Fitting a nanobody to the helices of an Hpt domain

This site poses a problem of mixed chemistry. Its helices present oily side chains among acidic and basic ones, so a binder has to cover the grease without burying unpaired charges. The target is an Hpt domain-containing protein from Paracoccus, possibly just one domain of it, and the binder is a nanobody. Structures and binding outcomes here are all predictions, with no affinity measurements behind them.

Target sequence: MIDWDRVAELRSDLGPEEFFPVIELFVDEVEAVALRLSRDDAARLERDLHILKGSAWNLGMRGFGDRCGEAEALAAQGAVDAIDLDALLQHYADSKAAFTRDIGRLMAGELPDHGWRDEG

Starting nanobody: EVQLVESGGGLVQPGGSLRLSCAASGRILLGATMGWFRQAPGKGRELVASIELLRKSTYYPDSVEGRFTISRDNAKRMVYLQMNSLRAEDTAVYYCAASHDDLGPDGDVYWGQGTQVTVSS

Modelled complex:
């Protein structure tokens, strides 16, 4: 669900003072795109899902990013009616909850003992 | 919905310096890659610098490496290109670009209007 190695890489790249404010801003931006997903225009939906896929992977939300990639492929085929947008948004909500719950331990200097990556 | 606004172009002598700025407005996500392209008369558009906003990863082609530096300010959605040791061959229109994937020809790239840089005696 969450790629904590990627999250740690972000923290290293951004530094301790930038990490939390930038991550919070980035999560807000990803959420805004997720909440505007619509079947009204297949090309727009494909483009938004592509953005979400890359952004979710970059944020460490690997499971959500993979679901966006699957939906993107369906939109590219014109099969927008096969995309379950409600399930996709539920996956986002679950990923955000997991991310929010566990990122506080990382910020407090507690290293994940790999249970976060393998326990699902 | 995305706007990129360049500034800082102008006329300089060989060996001089310029700093280009690009202000991003609209919904450029922080997961984006931003960069600078240039187009000299009679030539195609070429990438001269790129930066991944979250990773601090940068790229430069050999023609400008060591002379050009790209940097960013994520809170202001600004990207800068510091150009040093300018040569006549650097004369071109410089375009700010952004994409949520890559800046290649298959990417969904947003473009600025361009700013002229002229290096001449």
């Amino acid at each position: 669900m969450i790629d904590w190695d990627r999250v740690a890489e972000l923290r290293s790249d951004l530094g301790p003072e930038e990490f939390f404010p930038v991550i919070e801003l980035f999560v807000d931006e990803v959420e805004a795109v997720a909440l505007r997903l619509s079947r009204d225009d297949a090309a727009r939906l494909e483009r938004d899902l592509h953005i979400l896929k890359g952004s979710a992977w970059n944020l460490g939300m690997r499971g959500f990013g993979d679901r966006c990639g699957e939906a993107e492929a369906l939109a590219a085929q014109g099969a927008v009616d096969a995309i379950d947008l409600d399930a996709l948004l539920q996956h986002y909500a679950d990923s955000k909850a997991a991310f929010t719950r566990d990122i506080g331990r990382l910020m407090a200097g507690e290293l994940p003992d790999h249970g976060w990556r393998d326990e699902g | 919905e995305v706007q990129l606004v360049e500034s800082g172009g102008g006329l300089v002598q060989p060996g001089g310096s310029l700093r280009l700025s690009c202000a991003a407005s609209g919904r450029i996500l922080l997961g984006a890659t931003m960069g600078w392209f240039r187009q000299a008369p009679g030539k195609g558009r070429e990438l001269v610098a790129s930066i991944e906003l979250l990773r601090k990863s940068t790229y430069y082609p050999d023609s400008v490496e060591g002379r050009f530096t790209i940097s960013r300010d994520n809170a202001k959605r600004m990207v800068y290109l510091q150009m040093n040791s300018l040569r006549a061959e650097d004369t071109a229109v410089y375009y700010c670009a952004a994409s949520h994937d890559d800046l290649g020809p298959d990417g969904d790239v947003y473009w600025g209007q361009g700013t002229q840089v002229t290096v001449s005696s």

Numbering runs sequentially along each chain, with no antibody scheme. Residues are the nanobody's unless marked as the target's. Each trial is compared with the baseline, the best design so far.

What happens with phenylalanine in place of Leu29, isoleucine in place of Leu30 and methionine in place of Ala32, all in CDR1? Leu29 touches target Glu29, Val33 and Ile51, Leu30 rests on target Leu25 and Phe26, and Ala32 has no lasting contact.

Result: The calculation strongly favors this trio, which becomes the baseline. The nanobody shifts, and Ile30 adds packing against target Val22 and Glu29. Phe29 makes a backbone hydrogen bond to that glutamate, while Met32 finds no partner. Broader nonpolar coverage may help, but no single swap can take the credit.

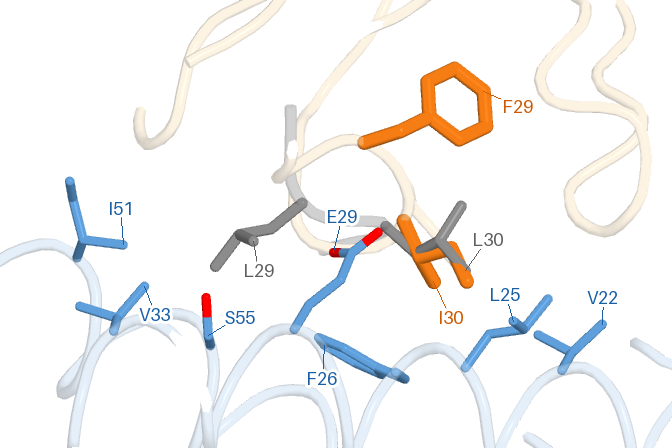
Phe29 and Ile30 near target Val22, Leu25, Phe26 and Glu29, with old side chains gray, new ones orange and target residues blue. The close-ups each come from a single predicted structure, whose polar contacts are dashed; the description keeps to bonds found in a majority of the models.

How about tyrosine in place of Arg27 and arginine in place of Ile28? Arg27 leans on target Ala32, and Ile28 on target Glu29 and Val33.

Result: The pair underperforms in silico. Tyr27 hydrogen-bonds to target Arg36, but Arg28 only grazes the surface, so lost packing is a plausible cost.

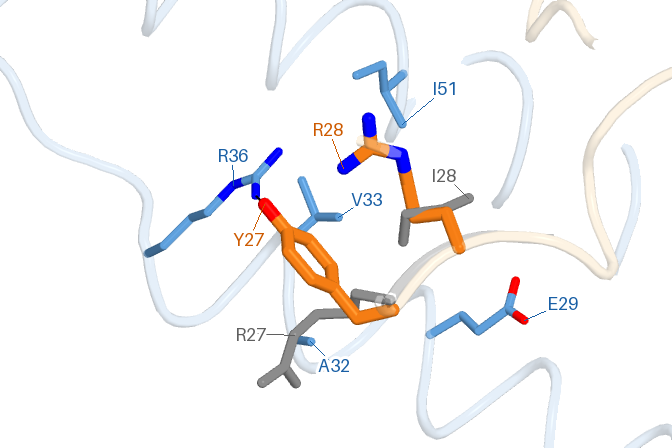
Tyr27 and Arg28 near target Val33 and Arg36.

What about glycine in place of Ile28 and, in CDR2, phenylalanine in place of Leu54 and lysine in place of Arg55? Ile28 covers target Val33, and Leu54 lies against target Arg6, Glu9, Leu10 and Asp13. Arg55 forms salt bridges with target Asp13 and Glu18, plus backbone hydrogen bonds.

Result: Affinity is expected to fall sharply. Phe54 reaches target Leu14, Val22 and Phe26 in a shifted pose, but Gly28 and Lys55 hardly engage. Lysine keeps the charge yet may lack arginine's capacity for several hydrogen bonds at once.

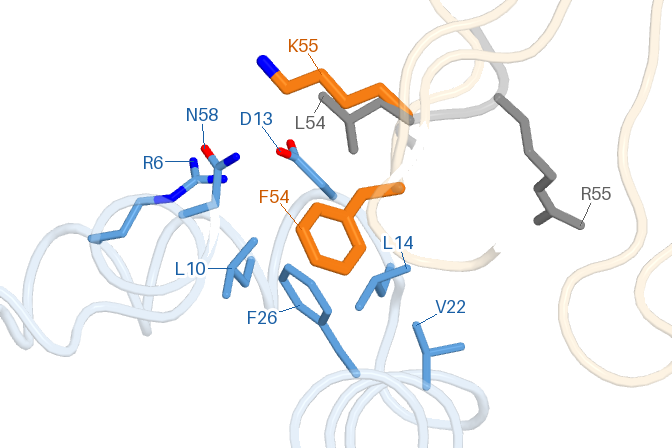
Phe54 and Lys55 near target Leu10, Asp13 and Phe26, with the old binder laid onto the new pose.

What follows from leucine in place of Arg27 and valine in place of Leu53? Arg27 meets target Ala32, while Leu53 sits against target Leu10 and Phe26.

Result: This variant is heavily disfavored by the calculation. The pose moves, and neither new residue holds a contact, suggesting that the repositioned loops fit less well.

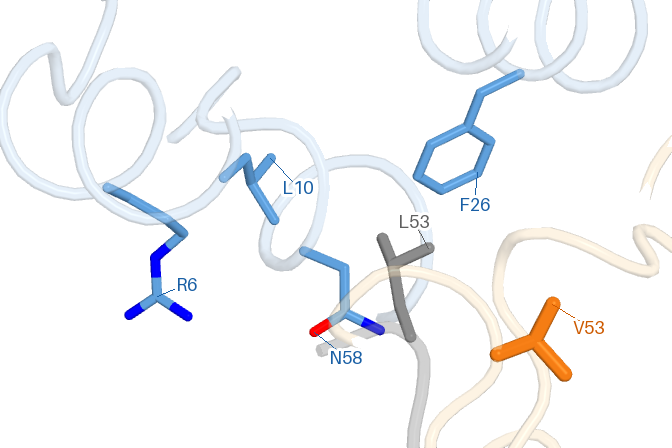
Val53 with target Leu10 and Phe26.

How does asparagine fare in place of Phe29, Leu54 and Asp101? Phe29's backbone bonds to target Glu29, Leu54 covers target Leu10, and Asp101 in CDR3 hydrogen-bonds to target His50.

Result: It underperforms badly in silico, with no reliable binding pose. Losing two oily side chains and a charge together may be too much.

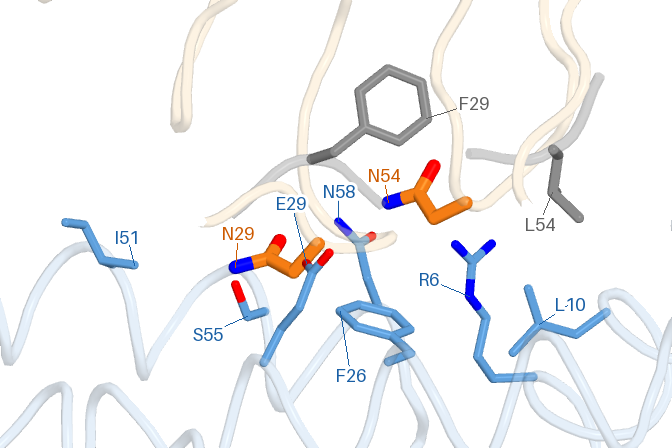
Asn29 and Asn54 laid onto the earlier pose, near target Leu10, Phe26 and Glu29.

What of alanine in place of Lys56 and glutamate in place of Pro105? Lys56's backbone bonds to target Asp13, and Pro105 has no regular partner.

Result: The swaps are expected to reduce affinity. Neither new residue engages, and the pose shifts, parting Ile30 from target Val22. The contacts do not show which swap is responsible.

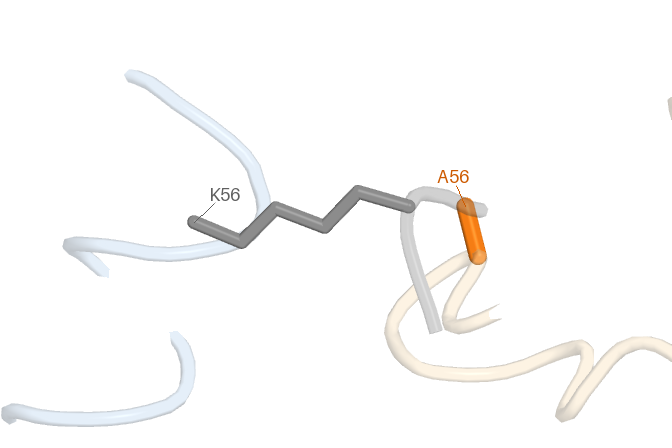
Ala56, with the old binder laid onto the new pose and no target residue close enough to draw.

What comes of serine in place of Gly31, phenylalanine in place of Leu53 and alanine in place of Arg55? Gly31's backbone bonds to target Glu29, Leu53 touches target Leu10 and Phe26, and Arg55 pairs with target Asp13 and Glu18.

Result: The calculation strongly disfavors them. Ser31 bonds to target Ser55 and Phe53 adds target Asn58, but Ala55 holds nothing. The missing arginine network probably outweighs those gains.

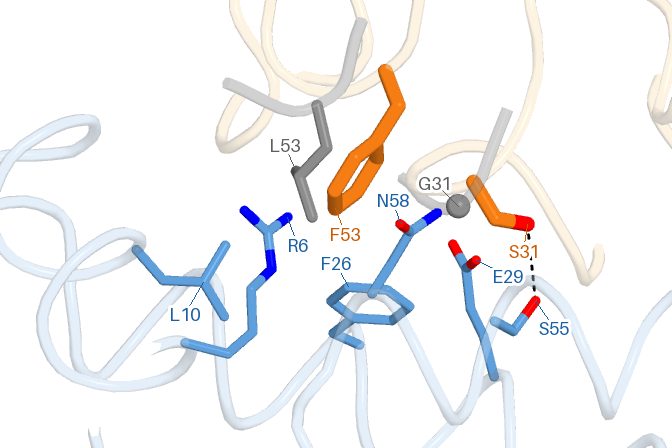
Ser31 and Phe53 near target Phe26, Ser55 and Asn58.

How do methionine in place of Leu53, isoleucine in place of Leu54 and glutamine in place of Asp101 compare? Both leucines touch target Leu10, and Asp101 bonds to target His50.

Result: A large drop in affinity is predicted, and no trustworthy pose emerges. The CDR2 swaps stay oily, so their shape or the lost CDR3 charge could be the cause.

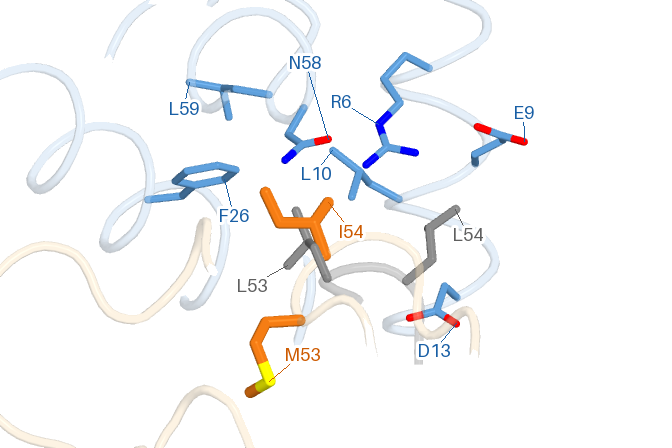
Met53 and Ile54 laid onto the earlier pose, near target Leu10 and Phe26.

What about histidine in place of Arg27, methionine in place of Ile30 and tyrosine in place of Arg55? The old residues touch, respectively, target Ala32, the patch around target Leu25, and target Asp13 and Glu18.

Result: In silico, the set underperforms by a wide margin. The pose shifts, with His27 bonding to target Arg36 and Tyr55 to target Arg6, while Met30 loses target Val22. The new bonds seem a poor trade for Arg55's salt bridges.

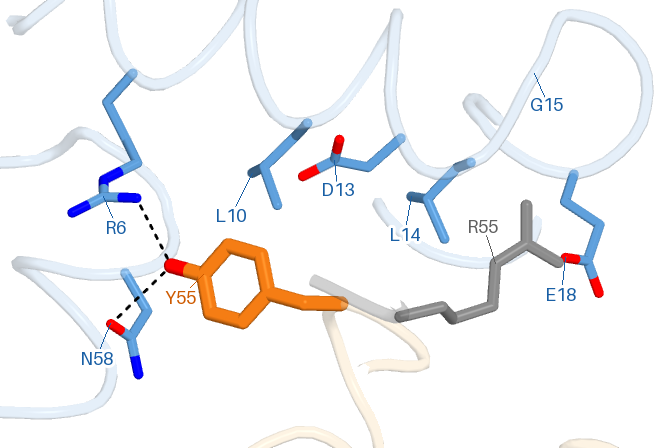
Tyr55 near target Arg6, Leu10 and Asp13.

What happens with phenylalanine in place of both Arg27 and Tyr110, and serine in place of Asp101? Arg27 touches target Ala32, Tyr110 skims target Arg47, and Asp101 bonds to target His50.

Result: These swaps are strongly disfavored by the calculation. Phe27 scarcely reaches the target, and the other two lose contact. The broken histidine bond is a likely contributor.

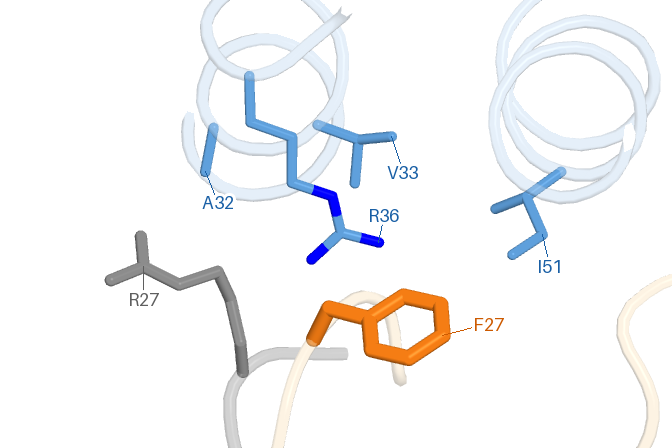
Phe27 near target Ala32, Val33 and Arg36.

How about proline in place of Leu54, glutamine in place of Arg55 and serine in place of Asp108? Leu54 and Arg55 flank target Asp13, while Asp108 brushes target Arg47.

Result: Expected affinity falls steeply. Pro54 keeps only target Leu10, Gln55 makes only glancing contact, and Ser108 has none. CDR2 appears to lose both packing and charge pairing.

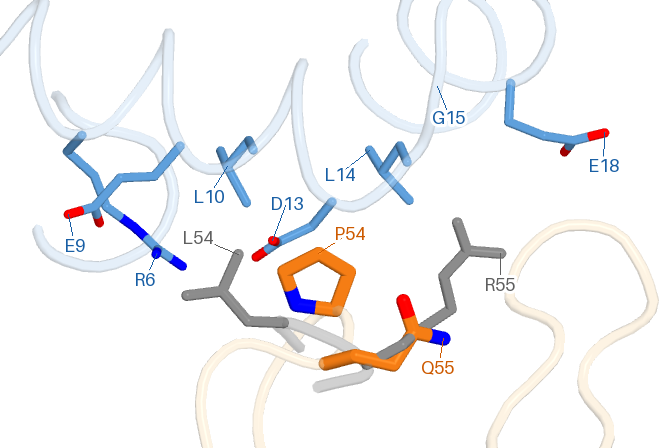
Pro54 and Gln55 near target Leu10, Asp13 and Glu18.

What of isoleucine in place of Leu53 and alanine in place of Lys56? Leu53 rests on target Leu10 and Phe26, and Lys56's backbone bonds to target Asp13.

Result: The pair outperforms in silico and becomes the baseline. Neither new residue holds a contact, but the pose shifts and Leu54 gains target Phe26 and Asn58. The benefit may be indirect, through reseating the loop. Ala56 also appeared in a losing pair, so its effect remains uncertain.

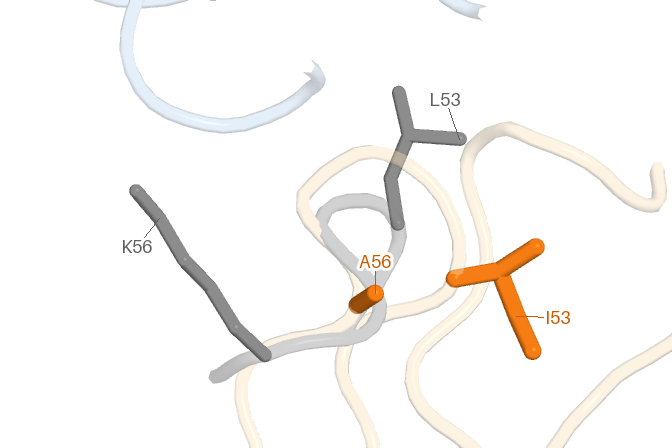
Ile53 and Ala56, with the old binder laid onto the new pose and no target residue close enough to draw.

What follows from asparagine in place of Ile30, phenylalanine in place of Leu54 and histidine in place of Arg55? Ile30 and Leu54 share target Phe26, and Arg55 pairs with target Asp13.

Result: The calculation heavily disfavors this variant and cannot place it reliably. Disturbing both the oily contact and the salt bridge may explain why.

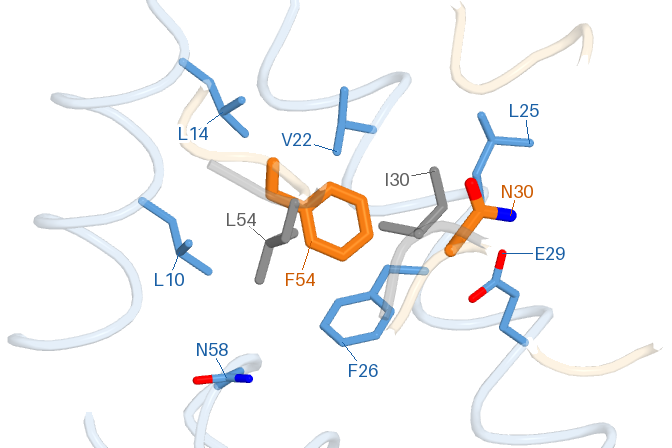
Asn30 and Phe54 laid onto the earlier pose, near target Leu10, Leu25 and Phe26.

How do valine in place of Ile30 and phenylalanine in place of Gly31 fare? Both old residues make backbone bonds to target Glu29, and Ile30 covers target Leu25 and Phe26.

Result: They are expected to reduce affinity greatly, leaving the pose uncertain. Valine offers less surface, and a ring replacing glycine may crowd the loop.

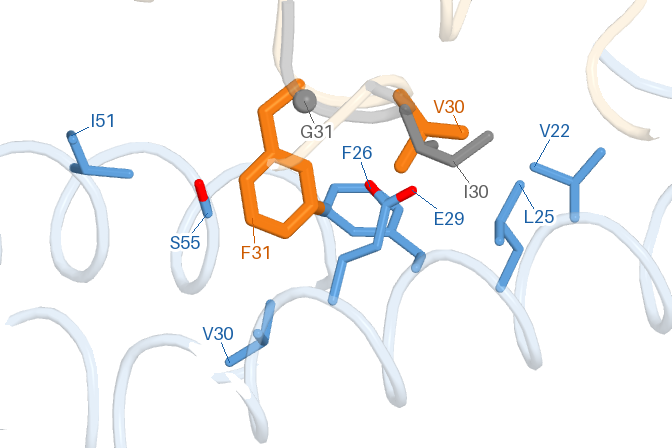
Val30 and Phe31 near target Leu25, Phe26 and Glu29.

What about tryptophan in place of Phe29 and aspartate in place of Leu54? Phe29's backbone bonds to target Glu29, and Leu54 meets target Leu10, Phe26 and Asn58.

Result: The pair underperforms severely in silico, without a dependable pose. Burying a charge against oily residues is probably costly, though tryptophan's bulk could also matter.

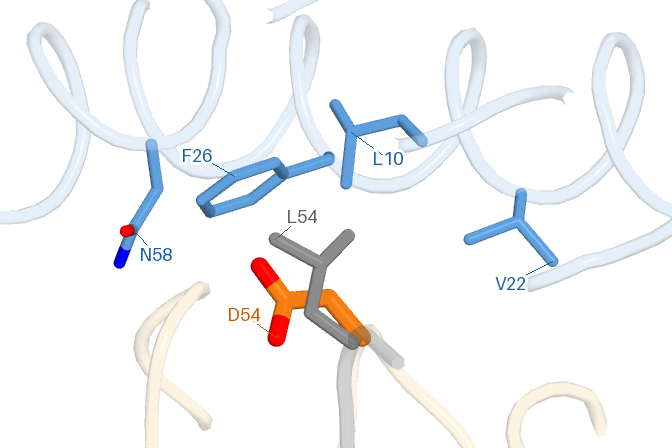
Asp54 laid onto the earlier pose, near target Leu10 and Phe26.

What comes of leucine in place of Arg27 and tyrosine in place of Ile28? Arg27 touches target Ala32, and Ile28 target Glu29 and Val33.

Result: The calculation has no clear preference, so the baseline stays. Leu27 meets target Arg36, while Tyr28 lies on target Val33 and Ile51 and bonds to target Arg36 and Asp48. Losing Arg77's salt bridge to target Glu29 may offset these gains.

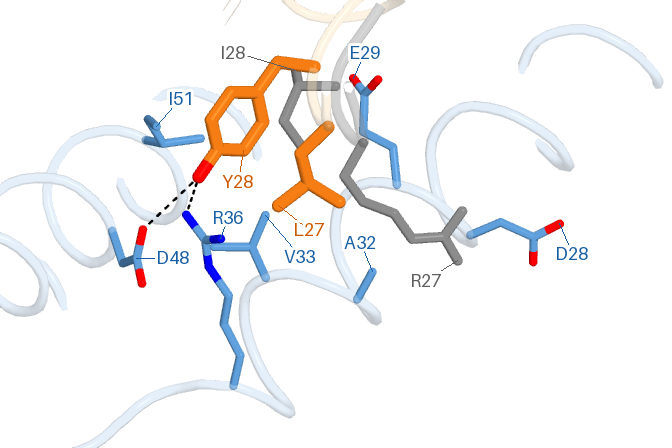
Leu27 and Tyr28 near target Val33, Arg36, Asp48 and Ile51.

How does leucine do in place of both Ile28 and Asp108? Ile28 rests on target Glu29 and Val33, and Asp108 skims target Arg47.

Result: Expected affinity is essentially unchanged, and the baseline stands. Leu28 keeps target Glu29 and Leu108 remains peripheral, suggesting some tolerance at both positions.

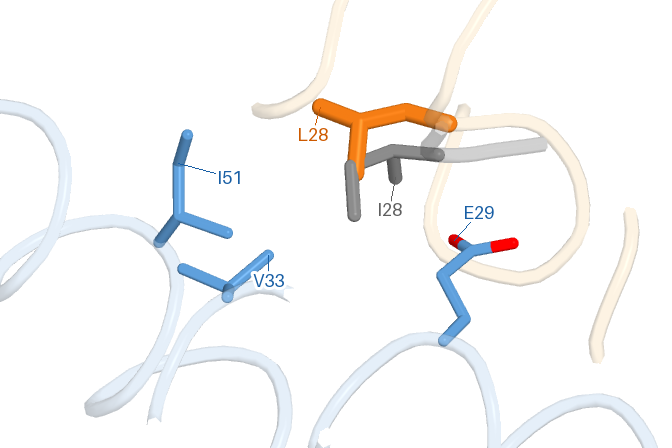
Leu28 near target Glu29, Val33 and Ile51.

What happens with asparagine in place of Phe29, valine in place of Ile30 and methionine in place of His100? The CDR1 pair bond through their backbones to target Glu29, and His100 touches target Ile51.

Result: The trio is strongly disfavored by the calculation, with no credible pose. Smaller side chains may undermine CDR1's fit, but the swaps cannot be separated.

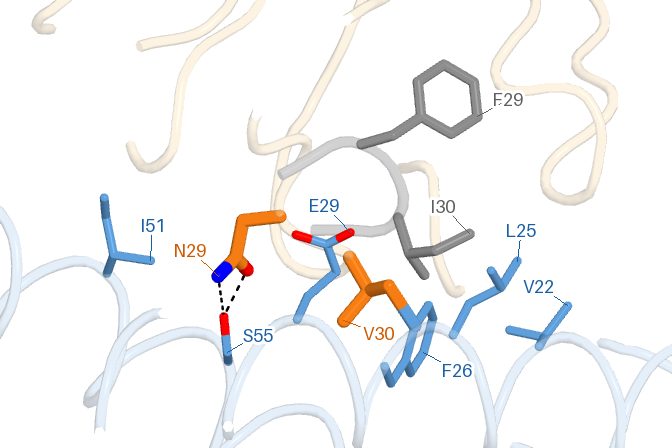
Asn29 and Val30 near target Leu25, Phe26 and Glu29.

The best design overall carries Phe29, Ile30, Met32, Ile53 and Ala56. It far outperforms the start in silico, and its interface is confidently predicted.

Final nanobody: EVQLVESGGGLVQPGGSLRLSCAASGRIFIGMTMGWFRQAPGKGRELVASIEILRASTYYPDSVEGRFTISRDNAKRMVYLQMNSLRAEDTAVYYCAASHDDLGPDGDVYWGQGTQVTVSS

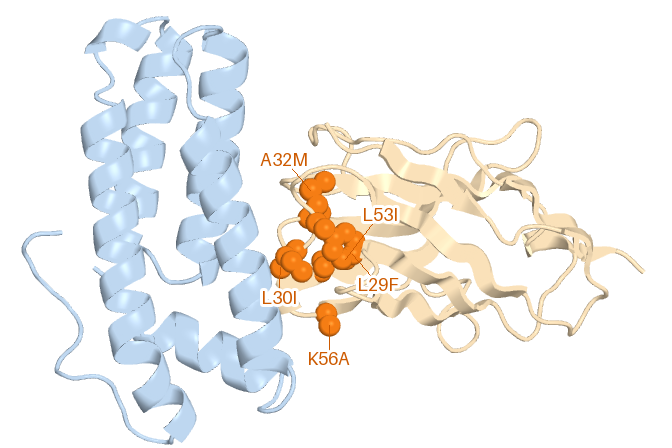
The final complex, with the target pale blue, the binder pale orange and side chains that differ from the start as orange spheres.

For this target, the predictions favor an aliphatic core: Ile30 on target Leu25 and Phe26, and Leu54 on target Leu10 and Phe26. The backbone of Phe29, Ile30 and Gly31 holds target Glu29. Around that core, they favor Arg55 against target Asp13, Asp101 against target His50, and His100 on target Ile51. Framework Arg72 and Arg77 add salt bridges to target Glu18 and Glu29.

Positions 27, 28 and 108 allow some variation. The predictions argue against polar residues at 30 or 54, and against replacing Phe29, Gly31, Arg55 or Asp101. Every swap was tested alongside others, so these preferences are inferred from recurring patterns.